Student: The target is the SprT-like domain-containing protein from Fipvunavirus.

Target sequence: MFYKKIHRLPIYDSHLFQVIVGDETDKINKAINQNQEDYFASCWRNSHGPRRLKCITIVLDPTDKNNLITAGIIAHECIHAKNMLFEKIGFKPKVDNDEAEAYFMEYLVNYVTDFVNKVREKEATLKDKKDGDTRE

Starting nanobody binder: QVKLQQSGGGLVQPGGSLRLSCAASESVSRIMTDGWYRQAPGNQRELVATIFLGRVPQYADSVKGRFTISRDNAKNTVYLQMNNLEPGDTAVYYCNLNLFAPPPSIDEYWGQGTQVTVSS

Modelled complex:
């Protein structure tokens, strides 16, 4: 499988936020300009499209039999994405004034979780059509 | 529904200053970005300045060092202080507010626009 969702964050120095869900390593490597042998859960800085726009990409493989995409795994990758963005734009986190960071993390985690769940629903439907039997 | 009301535009001489205001109709929280955009006749709307998460201001190169974006949370108002104005700054200025909506959505709001004219 290879699914992606991408959108532009509404900040001046235009960043794209991309989520890739799948196991097609060659397609993932091409999409984020990497040369990895496999992926489970990771976060990357990459250039996107012919304009080479700045992009932050989370990669998740829900097909790994030994490892599950849990809320904790999603949160782990989202904190990397947040920190990559904050480093790039010069946002300095403060422990005693963190409510804005908390809202941003809530946004990122729910964005990724919603997309992962939509991919899972689509794959379940495709598996039912391939097997020709929905009784399990 | 948040509504944005702008004020503070007008006619000014080159080298002069103006402060634009953009007041929200209600107290807002969960702010992703505050922004100011401008549009001159015959041009596309362009970004002038933003504040990310109420803390990180960013500016277009053409206004750096002359313009300052700020927010007063007690007044639910974002400002654009424009100093050393040039004829090229003549445009309709729009404020923009992006709020974290019920996740994962973003609610976008725009002010009505205010004319700034820099003329000798």
């Amino acid at each position: 499988m290879f699914y992606k969702k991408i959108h532009r964050l509404p900040i001046y120095d235009s960043h794209l936020f991309q989520v890739i869900v799948g196991d097609e390593t060659d397609k993932i490597n091409k999409a984020i300009n990497q040369n990895q042998e496999d992926y489970f859960a990771s976060c990357w800085r990459n250039s996107h499209g012919p304009r080479r726009l700045k992009c932050i990409t989370i990669v998740l493989d829900p097909t790994d039999k030994n490892n599950l995409i849990t809320a904790g795994i999603i949160a782990h990758e989202c904190i990397h994405a947040k920190n990559m963005l904050f480093e790039k734009i010069g946002f300095k986190p403060k422990v005693d004034n963190d409510e804005a960071e908390a809202y941003f993390m809530e946004y990122l985690v729910n964005y990724v979780t919603d997309f992962v769940n939509k991919v899972r629903e689509k794959e379940a439907t495709l598996k039912d059509k391939k097997d020709g039997d929905t009784r399990e | 529904q948040v509504k944005l009301q702008q004020s503070g535009g007008g006619l000014v001489q080159p080298g002069g200053s103006l402060r634009l205001s953009c007041a929200a109709s209600e107290s807002v929280s969960r702010i992703m970005t505050d922004g100011w955009y401008r549009q001159a006749p015959g041009n596309q709307r362009e970004l002038v300045a933003t504040i990310f998460l109420g803390r990180v201001p960013q500016y277009a190169d053409s206004v750096k060092g002359r313009f300052t974006i700020s927010r007063d949370n007690a007044k639910n108002t974002v400002y654009l202080q424009m100093n050393n104005l040039e004829p090229g700054d003549t445009a309709v200025y729009y404020c923009n507010l992006n709020l974290f909506a019920p996740p994962p959505s973003i609610d976008e709001y725009w002010g009505q626009g205010t004319q700034v004219t820099v003329s000798s």

All structures and binding effects here are computed predictions, not measurements.

Say we engineer L53F/F100I/P102Y into the binder. Gain, loss, or no real change in binding?

Tutor: A predicted gain, so this mutant becomes the baseline. In CDR2, L53 lies against target F86, F91, A100 and F104. Phenylalanine also reaches L85, I89 and Y103, plausibly filling that hydrophobic pocket better. In CDR3, I100 keeps the old ring's partners, and Y102 meets target N110 while binder P103 loses its contacts. No swap earns the credit alone.

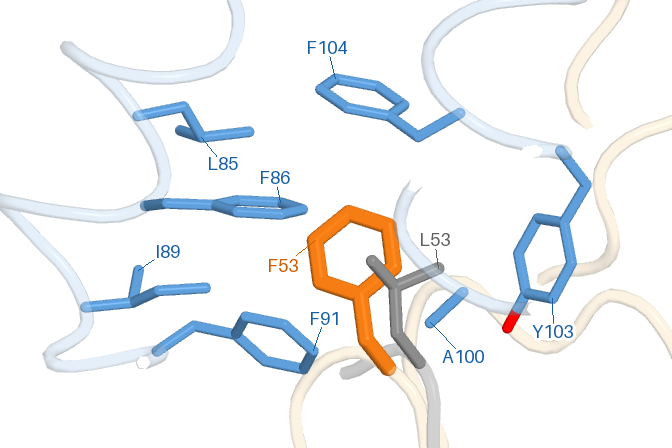
L53F amid target F86, F91 and F104, with the old side chain gray, the new orange and target residues blue. Throughout, dashed lines are the polar contacts of just the one model drawn; a bond that most other predictions lack is treated as absent in the text.

Student: Does I31V/M32E/R55W enhance binding?

Tutor: No, it sharply reduces predicted binding, leaving no reliable pose. In the baseline, CDR1's M32 sits among target L9, P10, I11 and F104, where burying glutamate's charge is probably costly. Tryptophan is also unlikely to reproduce binder R55's hydrogen bonds to the target backbone at K92 and N97.

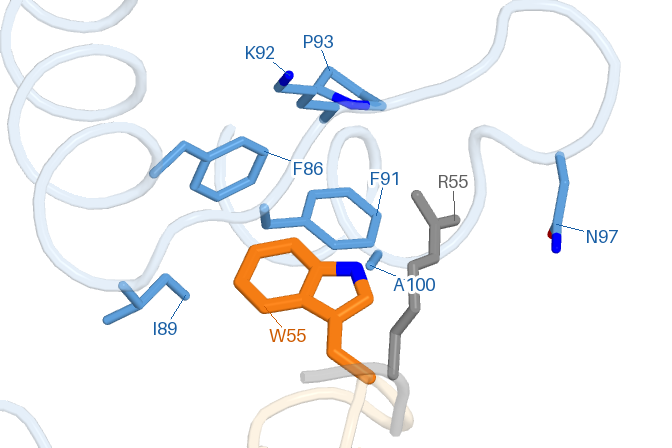
R55W near target F91, K92 and N97.

Student: Does R30Q/I100P/S105Y strengthen or weaken the complex?

Tutor: It weakens the modelled complex greatly, and the binder's placement becomes uncertain. Glutamine cannot keep R30's salt bridge to target E106, and proline may distort CDR3 where I100 meets target Y103, F104 and Y107. The original S105 only grazes target Y107.

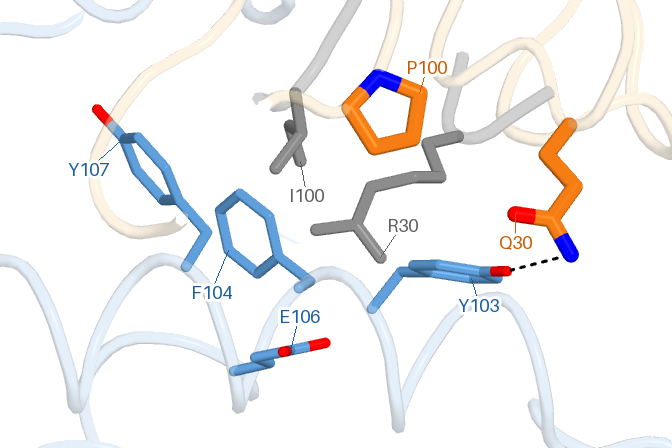
I100P and R30Q beside target Y103, F104, E106 and Y107.

Student: What would you expect R55M/Y102L/P104I to do to binding?

Tutor: Probably weaken it. M55 touches target F91 and A100 but lacks arginine's hydrogen bonds. L102 gives up target N110, and I104 keeps target N110, Y111 and D114 but loses Y107. Binder F53 also slips off target F86 and F91.

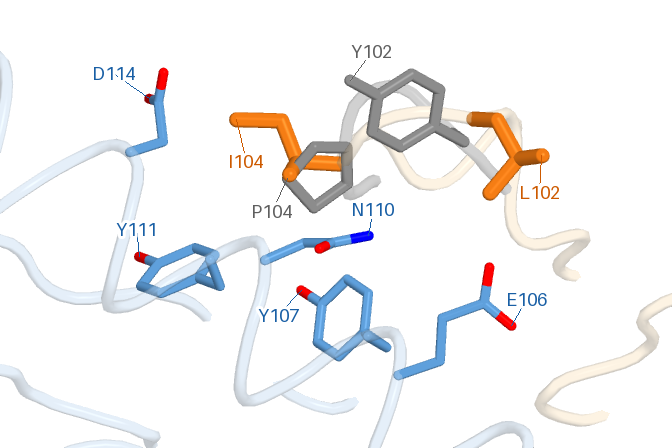
P104I and Y102L along target E106, Y107, N110, Y111 and D114.

Student: Is R30L/F52V/F53M going to bind worse?

Tutor: Yes, far worse by prediction, with no trustworthy arrangement. Binder F52 covers target I11 and I89, and F53 occupies the neighboring pocket. Removing both rings probably leaves that surface poorly filled, while R30L removes the salt bridge.

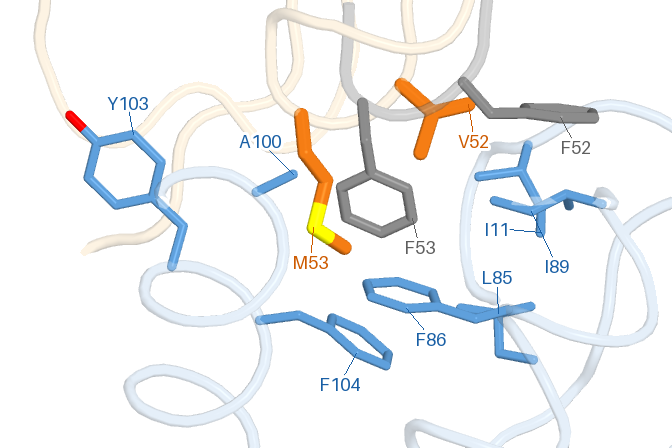
F53M and F52V facing target I11, F86, I89 and F104.

Student: Say we introduce R30Y/F53W/I106F. Gain, loss, or no real change?

Tutor: A large predicted loss, without a settled pose. Tryptophan may be too big for F53's pocket, and phenylalanine may crowd I106's place against target P10 and Y107. Tyrosine also lacks R30's charge.

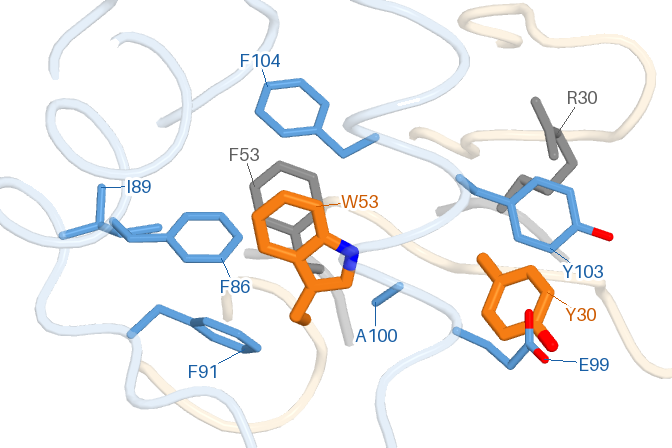
F53W and R30Y near target F86, F91, Y103 and F104.

Student: Does T33P/Y59F/P104L enhance binding?

Tutor: No, predicted binding falls steeply, and no dependable complex emerges. Proline could bend CDR1 where T33 rests on target P10, while replacing P104 could loosen CDR3. Binder Y59 bonds to target Y12 through its backbone, which phenylalanine could in principle still do.

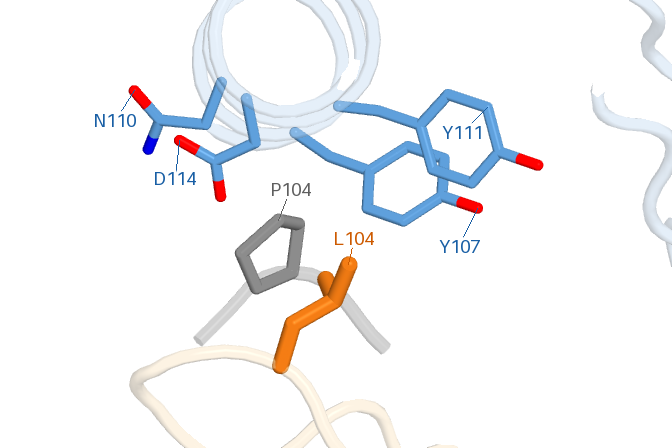
P104L laid onto the baseline pose, beside target Y107, N110, Y111 and D114.

Student: Does R30Y/F52W/Y59F strengthen or weaken the complex?

Tutor: It is predicted to weaken it severely. The salt bridge to target E106 goes, and tryptophan may not fit F52's spot at target I11 and I89. Without a credible pose, the cause stays open.

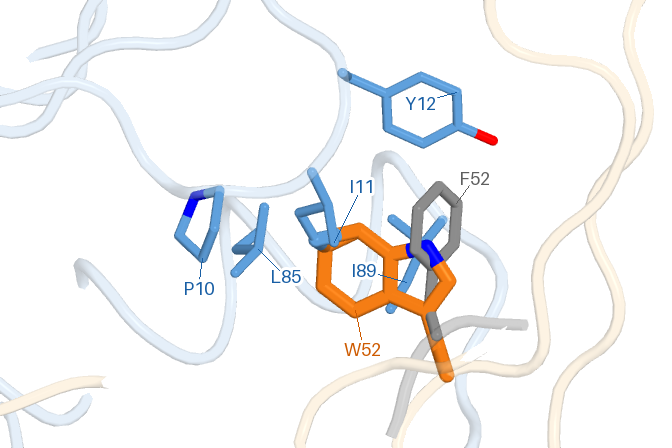
F52W among target P10, I11, Y12, L85 and I89.

Student: What would you expect from I31L/T33V/N98Q?

Tutor: Probably much weaker binding, with no clear docking position. Binder T33 and N98 both touch target P10, and I31's backbone bonds to target Y103. Those contacts don't explain so large a loss from such mild swaps.

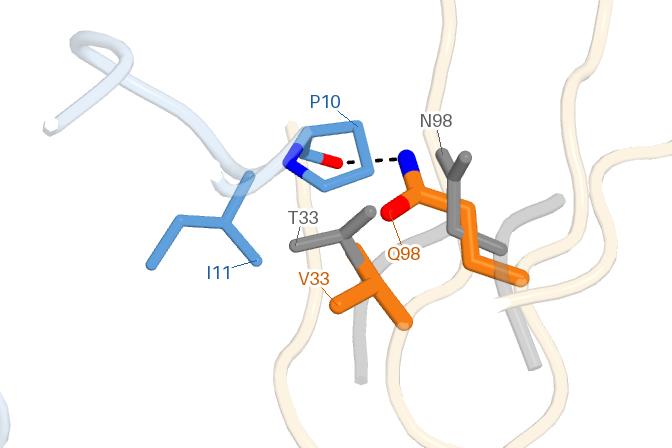
T33V and N98Q beside target P10 and I11.

Student: Is N98S/Y102W going to bind worse?

Tutor: Yes, far worse in the prediction, which cannot place this mutant reliably. Serine may be too short to keep N98's contact with target P10, and tryptophan adds bulk where Y102 meets target N110. Either could be responsible.

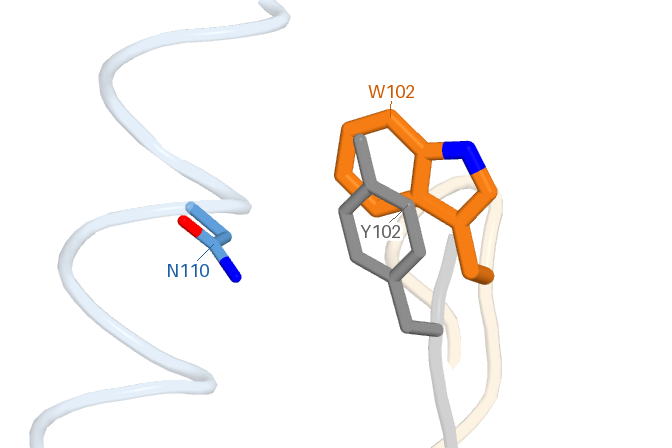
Y102W next to target N110.

Student: Say we make R55L/N98L/P104T. Gain, loss, or no real change?

Tutor: A large computed loss, with the pose unresolved. Leucine cannot supply R55's side-chain hydrogen bonds, L98 puts a nonpolar group in place of an amide beside target P10, and threonine removes the rigid ring lying against target Y107 and Y111.

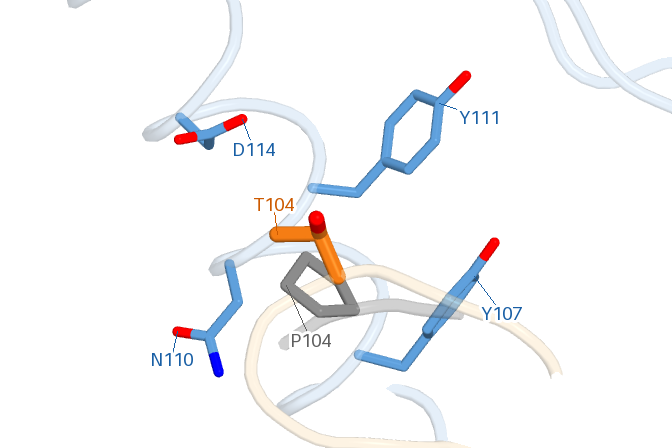
P104T near target Y107, N110, Y111 and D114.

Student: Does I31P/V56P enhance binding?

Tutor: No, it greatly reduces expected binding and gives no convincing pose. Binder I31 bonds through its backbone to target Y103, and V56 leans on target F91. Proline restricts the backbone and lacks an amide hydrogen, so either loop might be deformed.

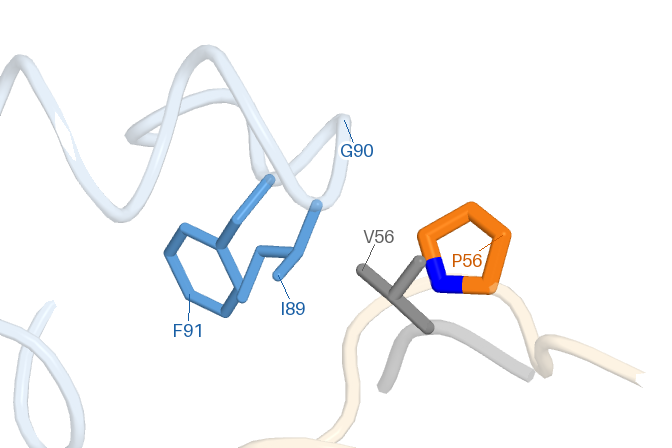
V56P laid onto the baseline pose, near target I89, G90 and F91.

Student: Does R30V/T33V/R55I strengthen or weaken the complex?

Tutor: Neither appreciably, by prediction, so the baseline stays. V30, V33 and I55 still touch target Y103, P10 and F91, respectively. The arginines' salt bridge and hydrogen bonds vanish, so they appear dispensable here, though new contacts such as binder F52 with target F104 may compensate.

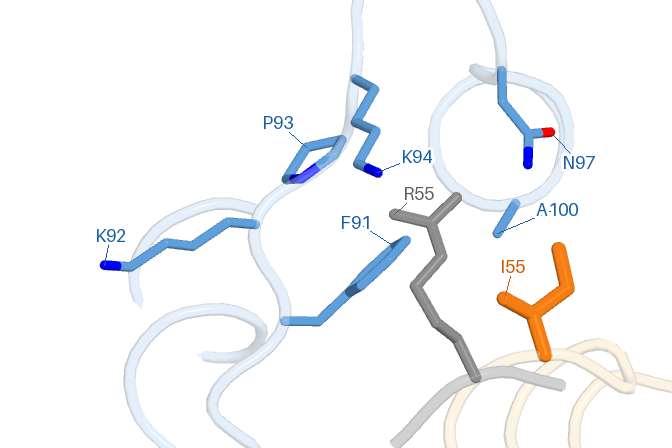
R55I beside target F91, K92, K94 and N97.

Student: What would you expect I31L/F53Y/R55M to do?

Tutor: Probably weaken binding. Y53 merely brushes target A100 where F53 fills the pocket, suggesting that a hydroxyl is unwelcome there. L31 loses the backbone bond to target Y103, and M55 trades hydrogen bonds for added contact with target F86 and P93.

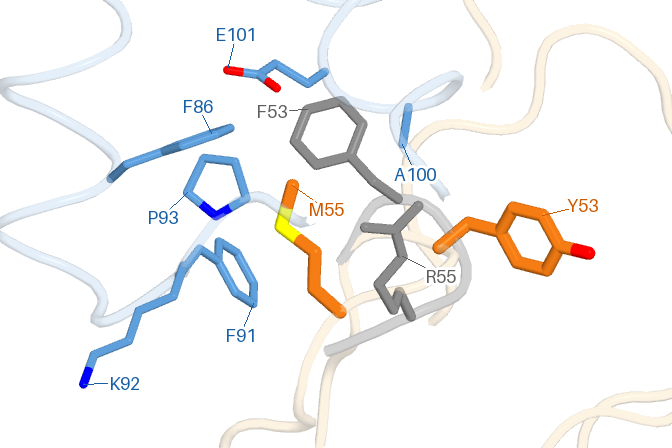
F53Y and R55M near target F86, F91, P93 and A100, with the old binder laid onto the new pose.

Student: Is M32F/F52Y/Q58H going to bind worse?

Tutor: No, it is predicted to bind better, and becomes the baseline. F32 keeps target P10, I11 and F104 and exchanges L9 for L85, a hydrophobic setting suited to a ring. Y52 retains target I11 and I89 and adds a hydrogen bond to the backbone of Y12. H58, like the glutamine, rests on target Y12. Their separate contributions are unknown.

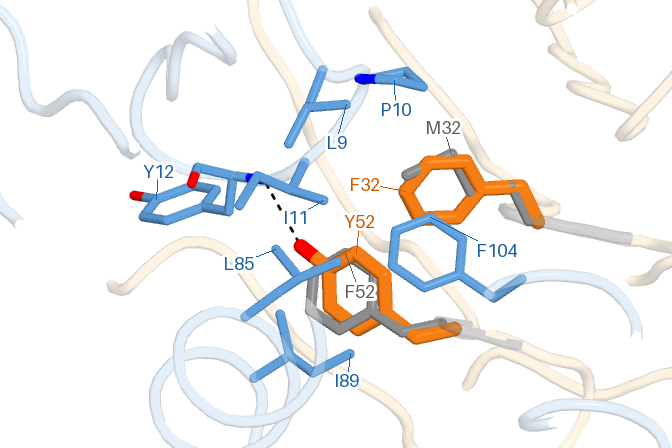
M32F and F52Y among target P10, I11, Y12, L85, I89 and F104.

Student: Say we engineer in F32L/R55V/H58N. Gain, loss, or no real change?

Tutor: A predicted loss. The smaller L32 no longer reaches target I11 or L85, probably leaving a gap. V55 keeps target F91 but drops the bond to N97, while N58 still touches target Y12.

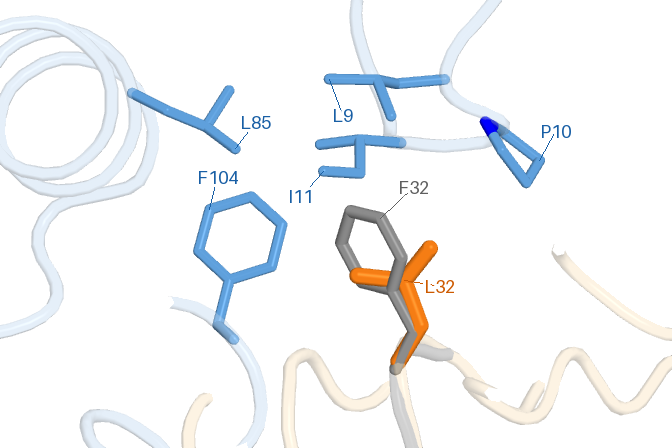
F32L facing target L9, P10, I11, L85 and F104.

Student: Does R55D/P57T enhance binding?

Tutor: Yes, it enhances predicted binding, and both swaps join the baseline. R55 holds a positive charge near target K94; aspartate turns that likely repulsion into a salt bridge while staying against target F91. Binder position 57 has no steady contact before or after, but could influence loop shape. Binder Y102 loses its hold on target N110.

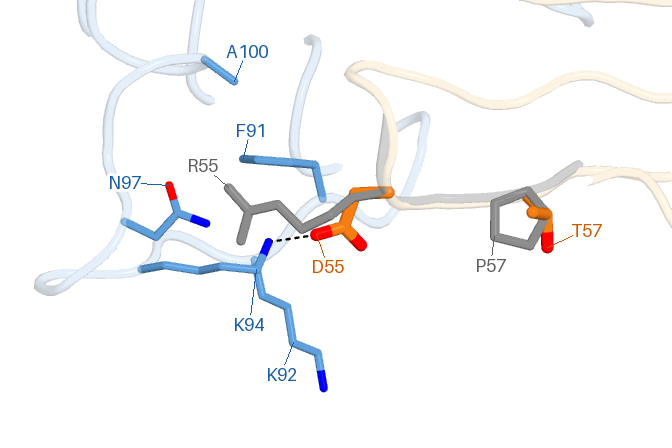
R55D and P57T with target F91, K94 and N97.

Student: Does R30D/Y102D/I106D strengthen or weaken the complex?

Tutor: It weakens the predicted complex drastically, leaving no secure pose. D30 would face the like charge of target E106, and D106 would bring charge to the patch that isoleucine covers at target P10 and Y107. Binder Y102 only skims target N110, so it has little contact to lose.

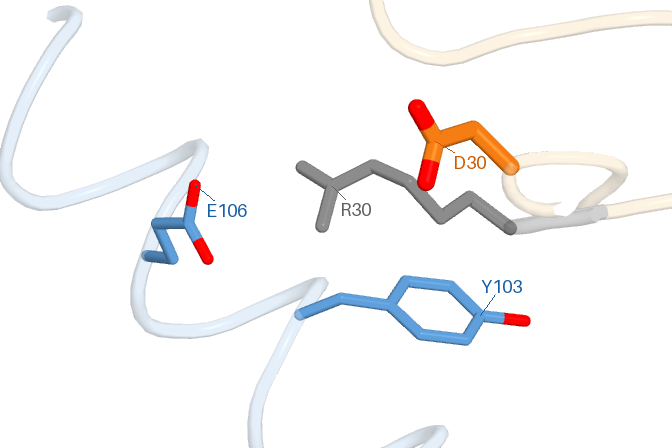
R30D laid onto the baseline pose, beside target Y103 and E106.

Student: Which design is best overall?

Tutor: The one carrying M32F/F52Y/L53F/R55D/P57T/Q58H/F100I/P102Y. It is predicted to bind far better than the start, with a confidently modelled interface.

Final sequence: QVKLQQSGGGLVQPGGSLRLSCAASESVSRIFTDGWYRQAPGNQRELVATIYFGDVTHYADSVKGRFTISRDNAKNTVYLQMNNLEPGDTAVYYCNLNLIAYPPSIDEYWGQGTQVTVSS

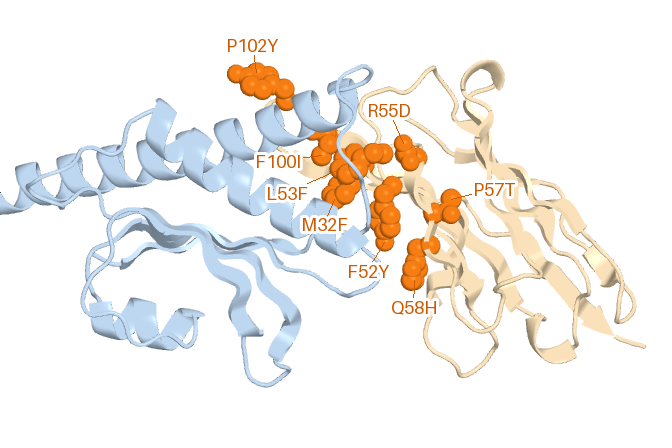
The final complex, target pale blue and binder pale orange, with side chains that differ from the start as orange spheres.

Student: What does this target want from a binder?

Tutor: The predictions favor an aromatic core: binder F53 in the pocket around target F86, F91 and F104, F32 against target P10, I11 and L85, and Y52 bonding to target Y12's backbone. Around it, they favor binder I100, P104 and I106 as nonpolar cover for target Y107, T33 and N98 beside target P10, and L47 and H58 on target Y12. Complementary charges suit the edges, with binder D55 opposite target K94 and the more replaceable R30 opposite target E106.

They disfavor mutants that put charge on hydrophobic patches, add prolines to contacting loops, shrink the core rings or enlarge them to tryptophan, or add a hydroxyl at binder position 53. Because the swaps come in groups, each single-position preference remains an inference.